# Substitutions in a minibinder against a MarR family regulator

The target is a DNA-binding MarR family transcriptional regulator from Paenibacillaceae.

Target sequence: MDTEQLSKLIDRYLEASFTVNRRLSALTRDLLPDELTLDQSFALRYLRENGCTTSSELAEVFCVGKSSITAIVTRLSDKKLIERVPDEKDRRVTYLKATSEGERLTRQFDSRLEELLCQYLSHFTDDEAFGFIELYERLAAALVQARERSESEEG

Starting binder sequence: GPRYIGMFYELKRAQPYLTDLLIRIRDGDPEARRIADENGGPAAVLELAAAVDFAIILTSYLFFRSR

Predicted complex (target, then binder):
Amino acid sequence: MDTEQLSKLIDRYLEASFTVNRRLSALTRDLLPDELTLDQSFALRYLRENGCTTSSELAEVFCVGKSSITAIVTRLSDKKLIERVPDEKDRRVTYLKATSEGERLTRQFDSRLEELLCQYLSHFTDDEAFGFIELYERLAAALVQARERSESEEG
Amino acid sequence: GPRYIGMFYELKRAQPYLTDLLIRIRDGDPEARRIADENGGPAAVLELAAAVDFAIILTSYLFFRSR
């Protein structure tokens, strides 16, 4: 593949990717009246399903750094969708819990988001969806390979 | 379960890195091209970026459907 062909393919990908991201953000905003992001919705649902949870547990489950979890928790707390509950045995430990409004919102979101995502996937034939799964399996294999070979930050 | 959440965030972290790498390859950045060549070439990077985009949608769908 020559340089001009590669550049055109990258341009096509970038244009399509920007369109998909913009449309998904707009549709998600319409489905989530409080303008929550998908990551905020995941966190809220996790708290509903698992009860009281610490920020450290969320960081481990979400495989993200503390600052990312703090941003999610702050946004949800500002909207009164979660609350902090002190541990009765160790008052320096604080748990996070979905409020009644947070739980109600997650139930509303579950149905709407599943329907939206299913609609997006319906635009693909079975062969196309299978092809994307194969590309995803290649990603998984590449990530495993990169981890096994990475002994330094050269990765 | 919670495995979809972790995968989602790893994919979300990779997405801007791959997009930036592709932009730099398009613009002739020799470091970006070298990184791509070490990882199967620029076409492989492009395929990986598309797979990450799709996987984000798929992991989101599976998470919400599994409940």

All structures here are computed rather than measured, so every effect on binding is a prediction.

## p.Leu58His

With p.Leu58His, predicted binding suffers. Leu58, in the binder's third helix, only grazes target Ile133, and the histidine variant cannot be placed reliably on the target. A polar ring may be unwelcome beside this hydrophobic residue. The starting design remains the parent, the sequence on which the next variant is built.

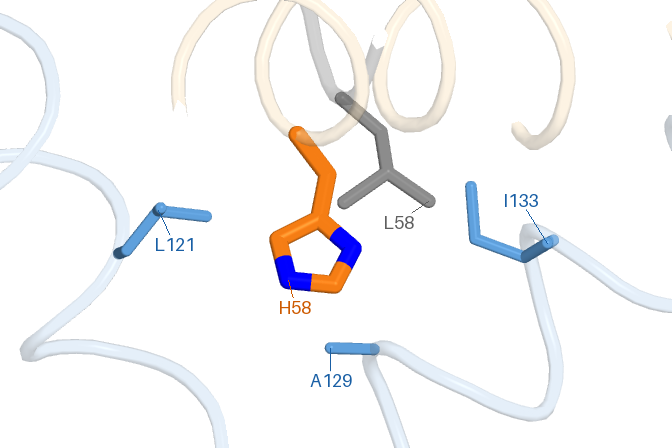
Binder p.Leu58His is shown with the old side chain in gray, the new one in orange, and target Leu121, Ala129 and Ile133 in blue. Each close-up shows one of several predicted models, with close polar atoms joined by dashes; the text counts only contacts that most of the models share.

## p.Ala43Glu + p.Phe63Tyr

Calculations indicate that p.Ala43Glu + p.Phe63Tyr favors complex formation. In the binder's third helix, Glu43 rests against target Met1, which alanine scarcely reached. Tyr63 keeps the phenylalanine's contacts with target Phe42 and Arg45 and adds hydrogen bonds to the backbone of target Phe42 and Tyr46. The new hydroxyl is a plausible source of the gain, although neither substitution is tested alone. Both are carried forward.

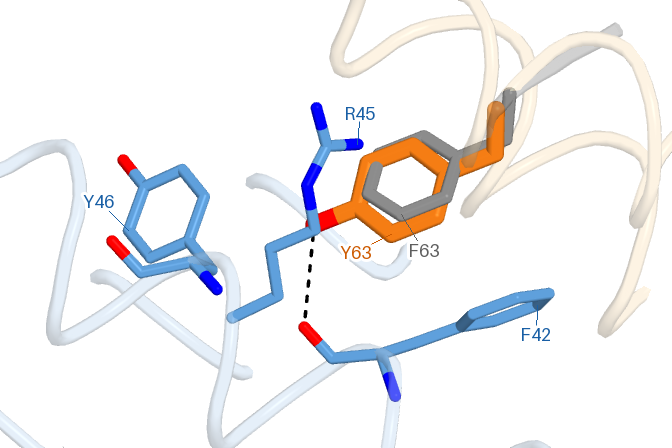
Binder p.Phe63Tyr is shown with target Phe42, Arg45 and Tyr46.

## p.Phe8Asn + p.Ser66Asn

The predicted effect of p.Phe8Asn + p.Ser66Asn on binding is strongly unfavorable. In the parent, first-helix Phe8 lies against target Phe42, and loop residue Ser66 makes a backbone hydrogen bond to target Arg45. The variant yields no dependable complex. Losing an aromatic ring from a hydrophobic contact could explain this, but Asn66 may also contribute. Neither is kept.

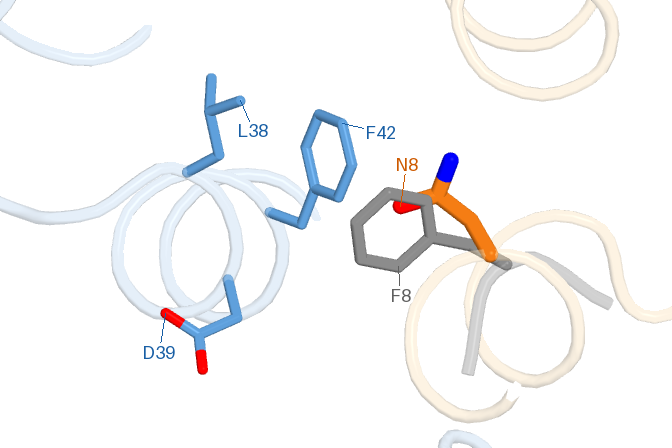
Binder p.Phe8Asn is shown with target Leu38, Asp39 and Phe42.

## p.Leu58His with Glu43 and Tyr63 in place

Once p.Leu58His is introduced into the current parent, the modelled interaction weakens. Binder Leu58 only brushes target Leu121 and Ile133, whereas histidine settles against Leu121 and Ala129. Binder Phe54 loses its contacts with those same residues, suggesting that histidine displaces a better hydrophobic partner. The parent keeps leucine.

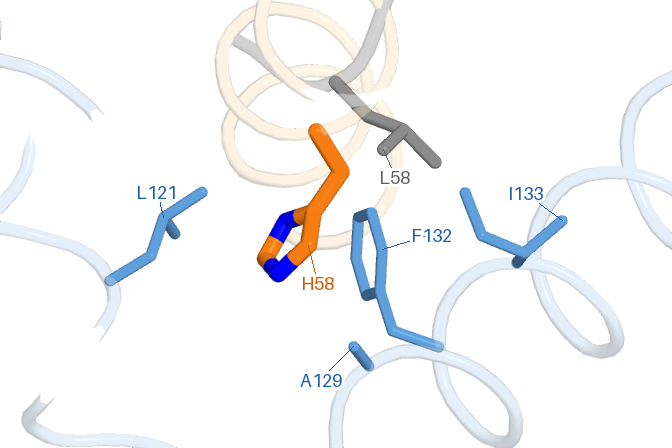
Binder p.Leu58His is shown with target Leu121, Ala129, Phe132 and Ile133.

## p.Arg3Asn

The result for p.Arg3Asn is greatly improved predicted binding. Arg3, in the binder's opening loop, has no stable partner. Asparagine sits against target Val61 and hydrogen-bonds to its backbone, while binder Gly6 gains a backbone-to-backbone hydrogen bond with the same valine. Binder Tyr9 also reaches target Phe42. The short, neutral amide appears to anchor this end of the binder as the long, flexible arginine could not. This variant becomes the parent.

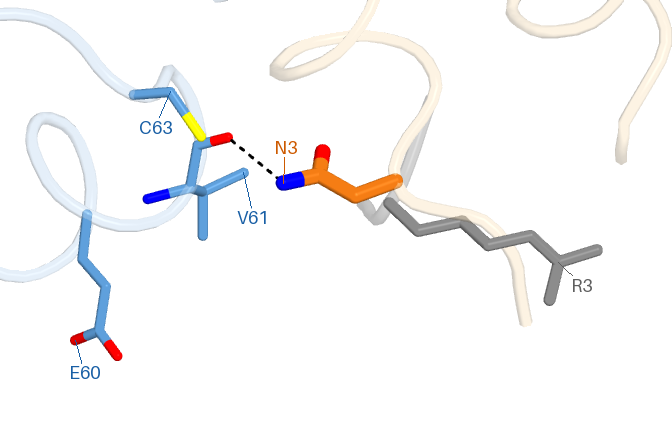
Binder p.Arg3Asn is shown with target Glu60, Val61 and Cys63.

## p.Leu22Tyr + p.Leu48Val

With p.Leu22Tyr + p.Leu48Val, predicted binding suffers severely. In the parent, first-helix Leu22 fits against target Ile10 and Tyr13, and third-helix Leu48 against target Leu139. No trustworthy bound arrangement emerges for the variant. Tyrosine may crowd one site, or valine may fall short at the other. Both leucines stay.

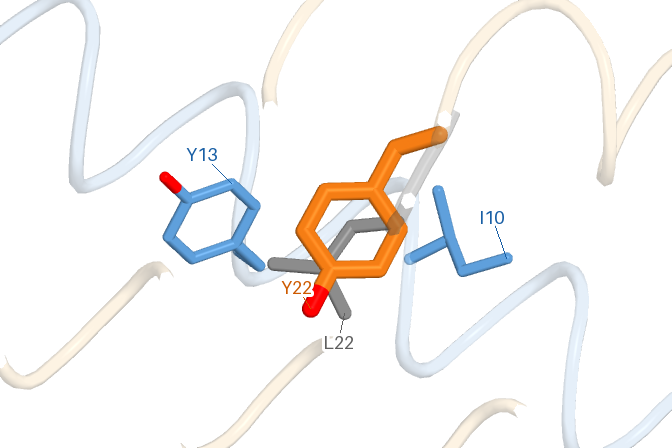
Binder p.Leu22Tyr is shown with target Ile10 and Tyr13.

## p.Phe8Tyr + p.Glu43Gly

Calculations indicate that p.Phe8Tyr + p.Glu43Gly is roughly neutral toward complex formation. Binder Tyr8 meets target Leu38 and Phe42 just as phenylalanine does. Gly43 gives up the contact with target Met1, and binder Ala49 gains a backbone hydrogen bond to target Tyr13. Either both substitutions matter little or their effects cancel. The parent is unchanged.

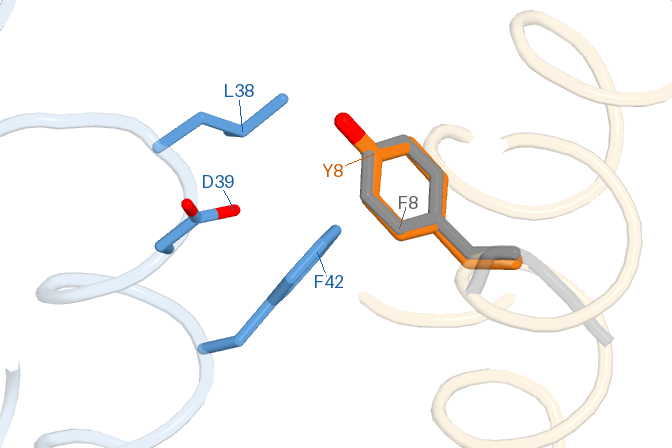
Binder p.Phe8Tyr is shown with target Leu38, Asp39 and Phe42.

## p.Leu58Val

Evaluated for predicted binding, p.Leu58Val is unfavorable. In this parent, Leu58 contacts target Ile133. Valine touches target Leu121 instead, and distant binder Asn3 loses its packing against target Val61. Taken with the histidine variants, this suggests that position 58 benefits from both the reach and the nonpolar character of leucine, which is retained.

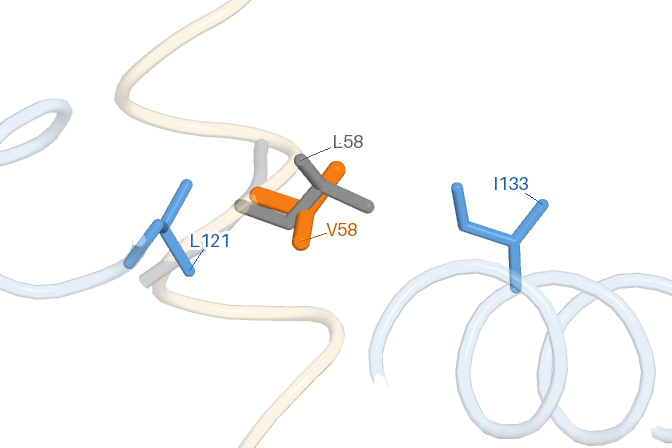
Binder p.Leu58Val is shown with target Leu121 and Ile133.

## p.Gly6Phe + p.Tyr63Phe

Once p.Gly6Phe + p.Tyr63Phe is introduced, the predicted interaction weakens sharply. The parent's first-helix Gly6 bonds to the backbone of target Val61, and its Tyr63 to the backbone of target Phe42 and Tyr46. The variant has no reliable placement. A ring at position 6 may obstruct the close approach of the chains, and the missing hydroxyl at 63 may add to the cost. Neither is adopted.

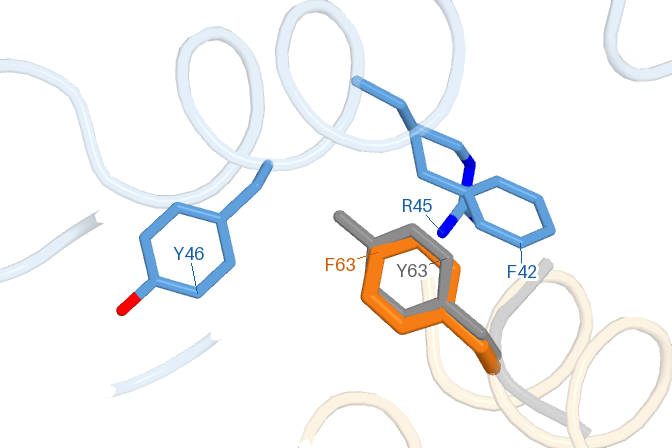
Binder p.Tyr63Phe is shown with target Phe42, Arg45 and Tyr46.

## p.Phe8Tyr + p.Thr19Gln

The outcome of p.Phe8Tyr + p.Thr19Gln is improved predicted binding. Binder Tyr8 preserves the contacts with target Leu38 and Phe42. Further along the first helix, Thr19 hardly reaches target Leu14, but the longer glutamine lies against target Tyr13 and Leu14 and hydrogen-bonds to Tyr13 and Ser17. Binder Ala49 and Ala50 also gain contacts with target Tyr13. These changes point toward glutamine, though no variant isolates it. Both substitutions enter the parent.

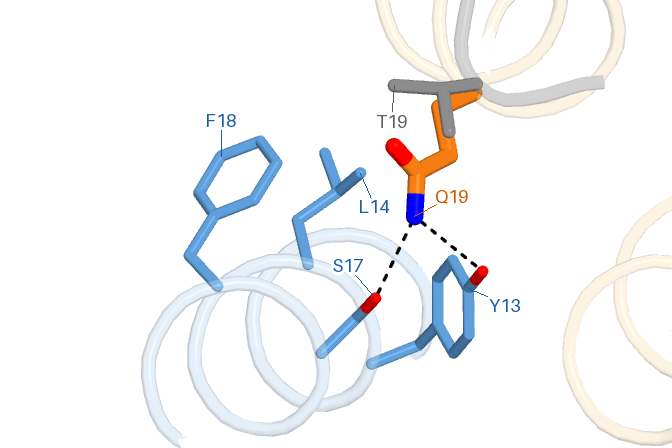
Binder p.Thr19Gln is shown with target Tyr13, Leu14, Ser17 and Phe18.

## p.Gly6Gln + p.Val52Ser

With p.Gly6Gln + p.Val52Ser, computed binding suffers greatly. Binder Gln6 touches target Cys63, but the hydrogen bonds from binder positions 3 and 6 to target Val61 disappear. In the third helix, Ser52 gains packing and a backbone hydrogen bond with target Tyr136, where valine had no lasting contact. The new contacts apparently cannot replace the Val61 anchor, and the parent stands.

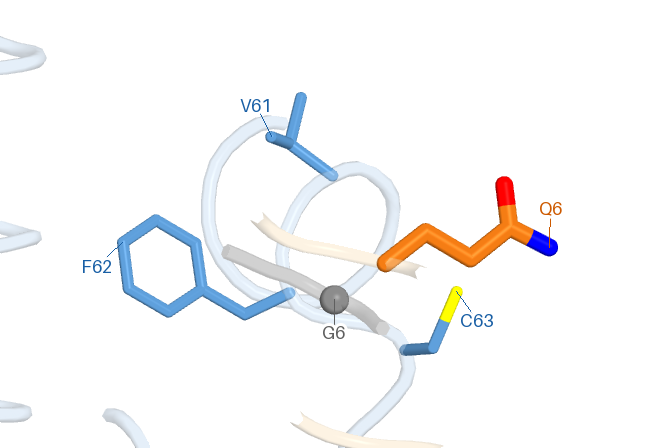
Binder p.Gly6Gln is shown with target Val61, Phe62 and Cys63.

## p.Glu10Asp + p.Leu46Ile

Calculations indicate that p.Glu10Asp + p.Leu46Ile strongly disfavors complex formation. Either acid at binder position 10, in the first helix, merely skims target Cys63. Third-helix Ile46 keeps leucine's contacts with target Leu9 and Tyr13 and adds target Ile10. The contacts do not explain so large a loss from two conservative substitutions. Neither is kept.

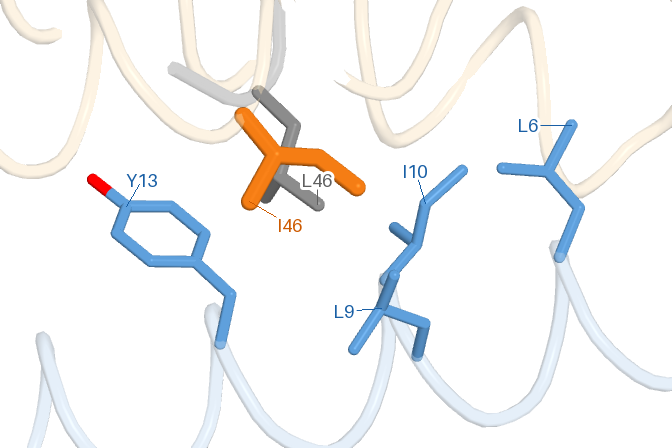
Binder p.Leu46Ile is shown with target Leu6, Leu9, Ile10 and Tyr13.

## p.Arg13Glu + p.Tyr63Arg

The predicted effect of p.Arg13Glu + p.Tyr63Arg is highly unfavorable. The parent's first-helix Arg13 hydrogen-bonds to the backbone of target Cys63, and its Tyr63 lies against target Phe42 and Arg45. The variant gives no credible complex. Glutamate cannot donate a side-chain hydrogen bond as arginine does, and binder Arg63 might repel target Arg45, so either could be responsible. The parent is retained.

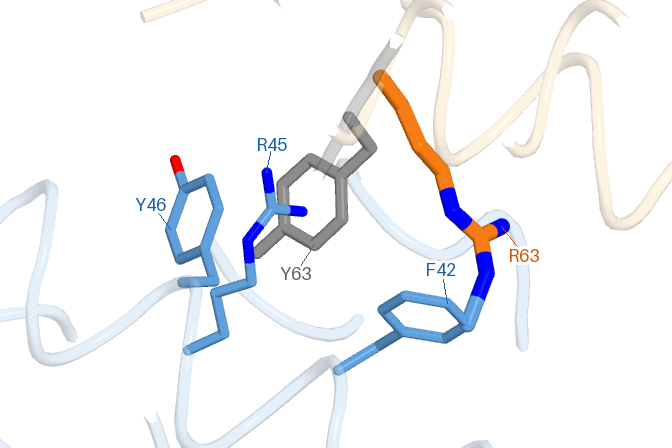
Binder p.Tyr63Arg is shown with target Phe42, Arg45 and Tyr46.

## p.Leu46Met + p.Ser60Met

Once p.Leu46Met + p.Ser60Met is introduced into the third helix, the modelled interaction weakens. Both methionines keep the earlier contacts, with Met46 adding target Ile10 to Leu9 and Tyr13, and Met60 adding target Leu38 to Leu117. However, binder Gln19 loses its hold on target Tyr13, and binder Phe64 separates from target Glu114. The longer side chains may disturb the surrounding fit, and neither is carried forward.

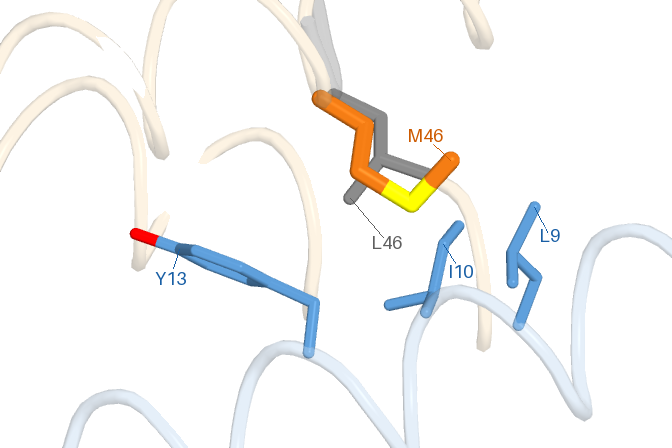
Binder p.Leu46Met is shown with target Leu9, Ile10 and Tyr13.

## p.Gln19His + p.Ser60Phe

The result for p.Gln19His + p.Ser60Phe is much poorer predicted binding. Binder His19 reproduces glutamine's contacts, while Phe60 trades target Leu117 for Leu38, Phe42 and Leu113. Binder Leu11, Leu48 and Phe54 lose contact with target Tyr136, Leu139 and Leu121, respectively. The bulky ring may shift the binder, although a cost from histidine cannot be excluded. The parent is unchanged.

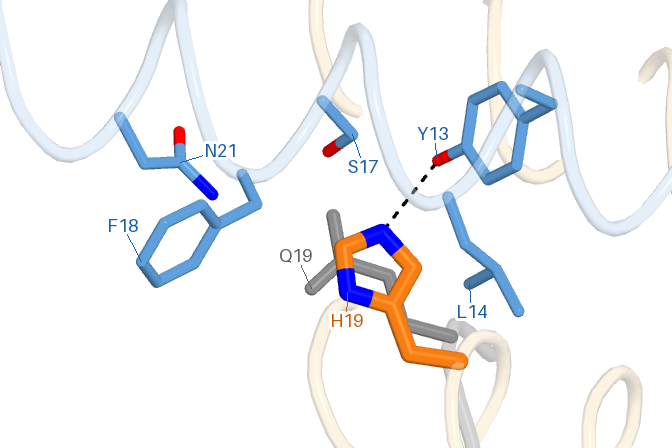
Binder p.Gln19His is shown with target Tyr13, Leu14, Ser17, Phe18 and Asn21.

## p.Leu11Lys + p.Gln19Met

With p.Leu11Lys + p.Gln19Met, binding is expected to suffer heavily. In the binder's first helix, Lys11 still meets target Tyr136 but brings a charge to a site that leucine filled. Met19 lacks glutamine's amide, loses the hydrogen bonds to target Tyr13 and Ser17, and makes only glancing contact. Either mismatch in polarity could account for the decline. Neither substitution is kept.

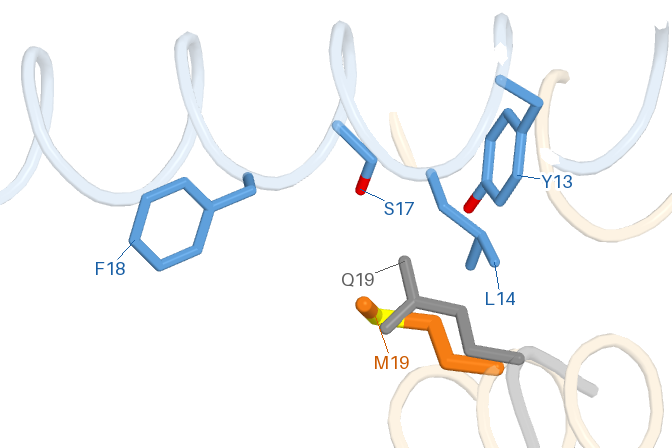
Binder p.Gln19Met is shown with target Tyr13, Leu14, Ser17 and Phe18.

## p.Gly6Arg + p.Tyr63Phe

Calculations indicate that p.Gly6Arg + p.Tyr63Phe greatly disfavors complex formation. Binder Arg6 reaches target Cys63, and positions 3 and 6 again lose their hydrogen bonds to target Val61. Binder Phe63 preserves the ring's packing but forfeits the bonds to the backbone of target Phe42 and Tyr46. Both losses probably matter, and the parent stands.

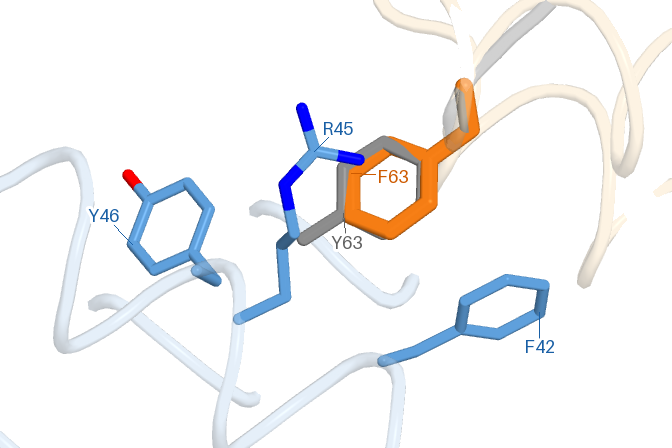
Binder p.Tyr63Phe is shown with target Phe42, Arg45 and Tyr46.

## p.Arg3Asn + p.Phe8Tyr + p.Thr19Gln + p.Ala43Glu + p.Phe63Tyr

The best design overall carries these five substitutions and is predicted to bind far better than the starting design, with a confidently modelled interface.

Final binder sequence: GPNYIGMYYELKRAQPYLQDLLIRIRDGDPEARRIADENGGPEAVLELAAAVDFAIILTSYLYFRSR

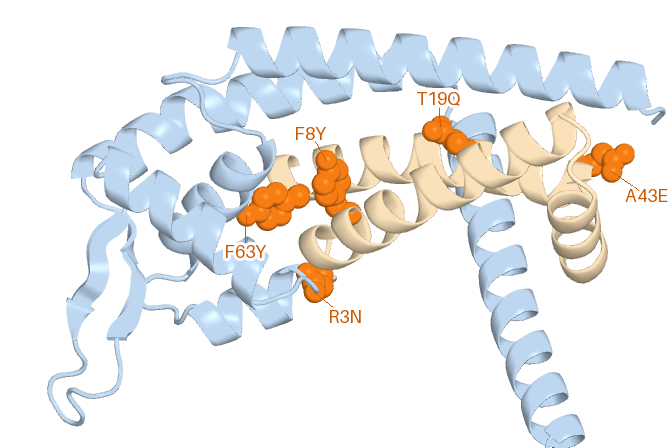
The whole final complex is shown with the target in pale blue, the binder in pale orange, and side chains that differ from the start as orange spheres.

## What this target wants from a binder

The predictions favor hydrogen bonds to the target's backbone. Binder Asn3, the only gain traced to a single substitution, works with Gly6 to hold target Val61, while binder Tyr63 engages target Phe42 and Tyr46. At binder position 19, they favor a polar side chain long enough to reach target Tyr13 and Ser17, as glutamine is.

Around these anchors, the favored designs supply hydrophobic surface of the appropriate shape. Binder position 8 takes either phenylalanine or tyrosine against target Leu38 and Phe42. Binder leucines 22 and 46 flank target Tyr13, leucines 11, 48 and 58 meet target Tyr136, Leu139 and Ile133, and binder Phe54 covers target Leu121.

The predictions argue against histidine or valine at binder position 58. Less certainly, because these changes come in pairs, they also discourage any side chain at 6, bulk at 60, a small polar residue at 8, charge at 11, charge reversal at 13, and replacement of Gln19, Leu22, Leu46, Leu48 or Tyr63. Several variants add contacts and still fare worse, so a new contact is most promising when the existing hydrogen bonds and packing survive it.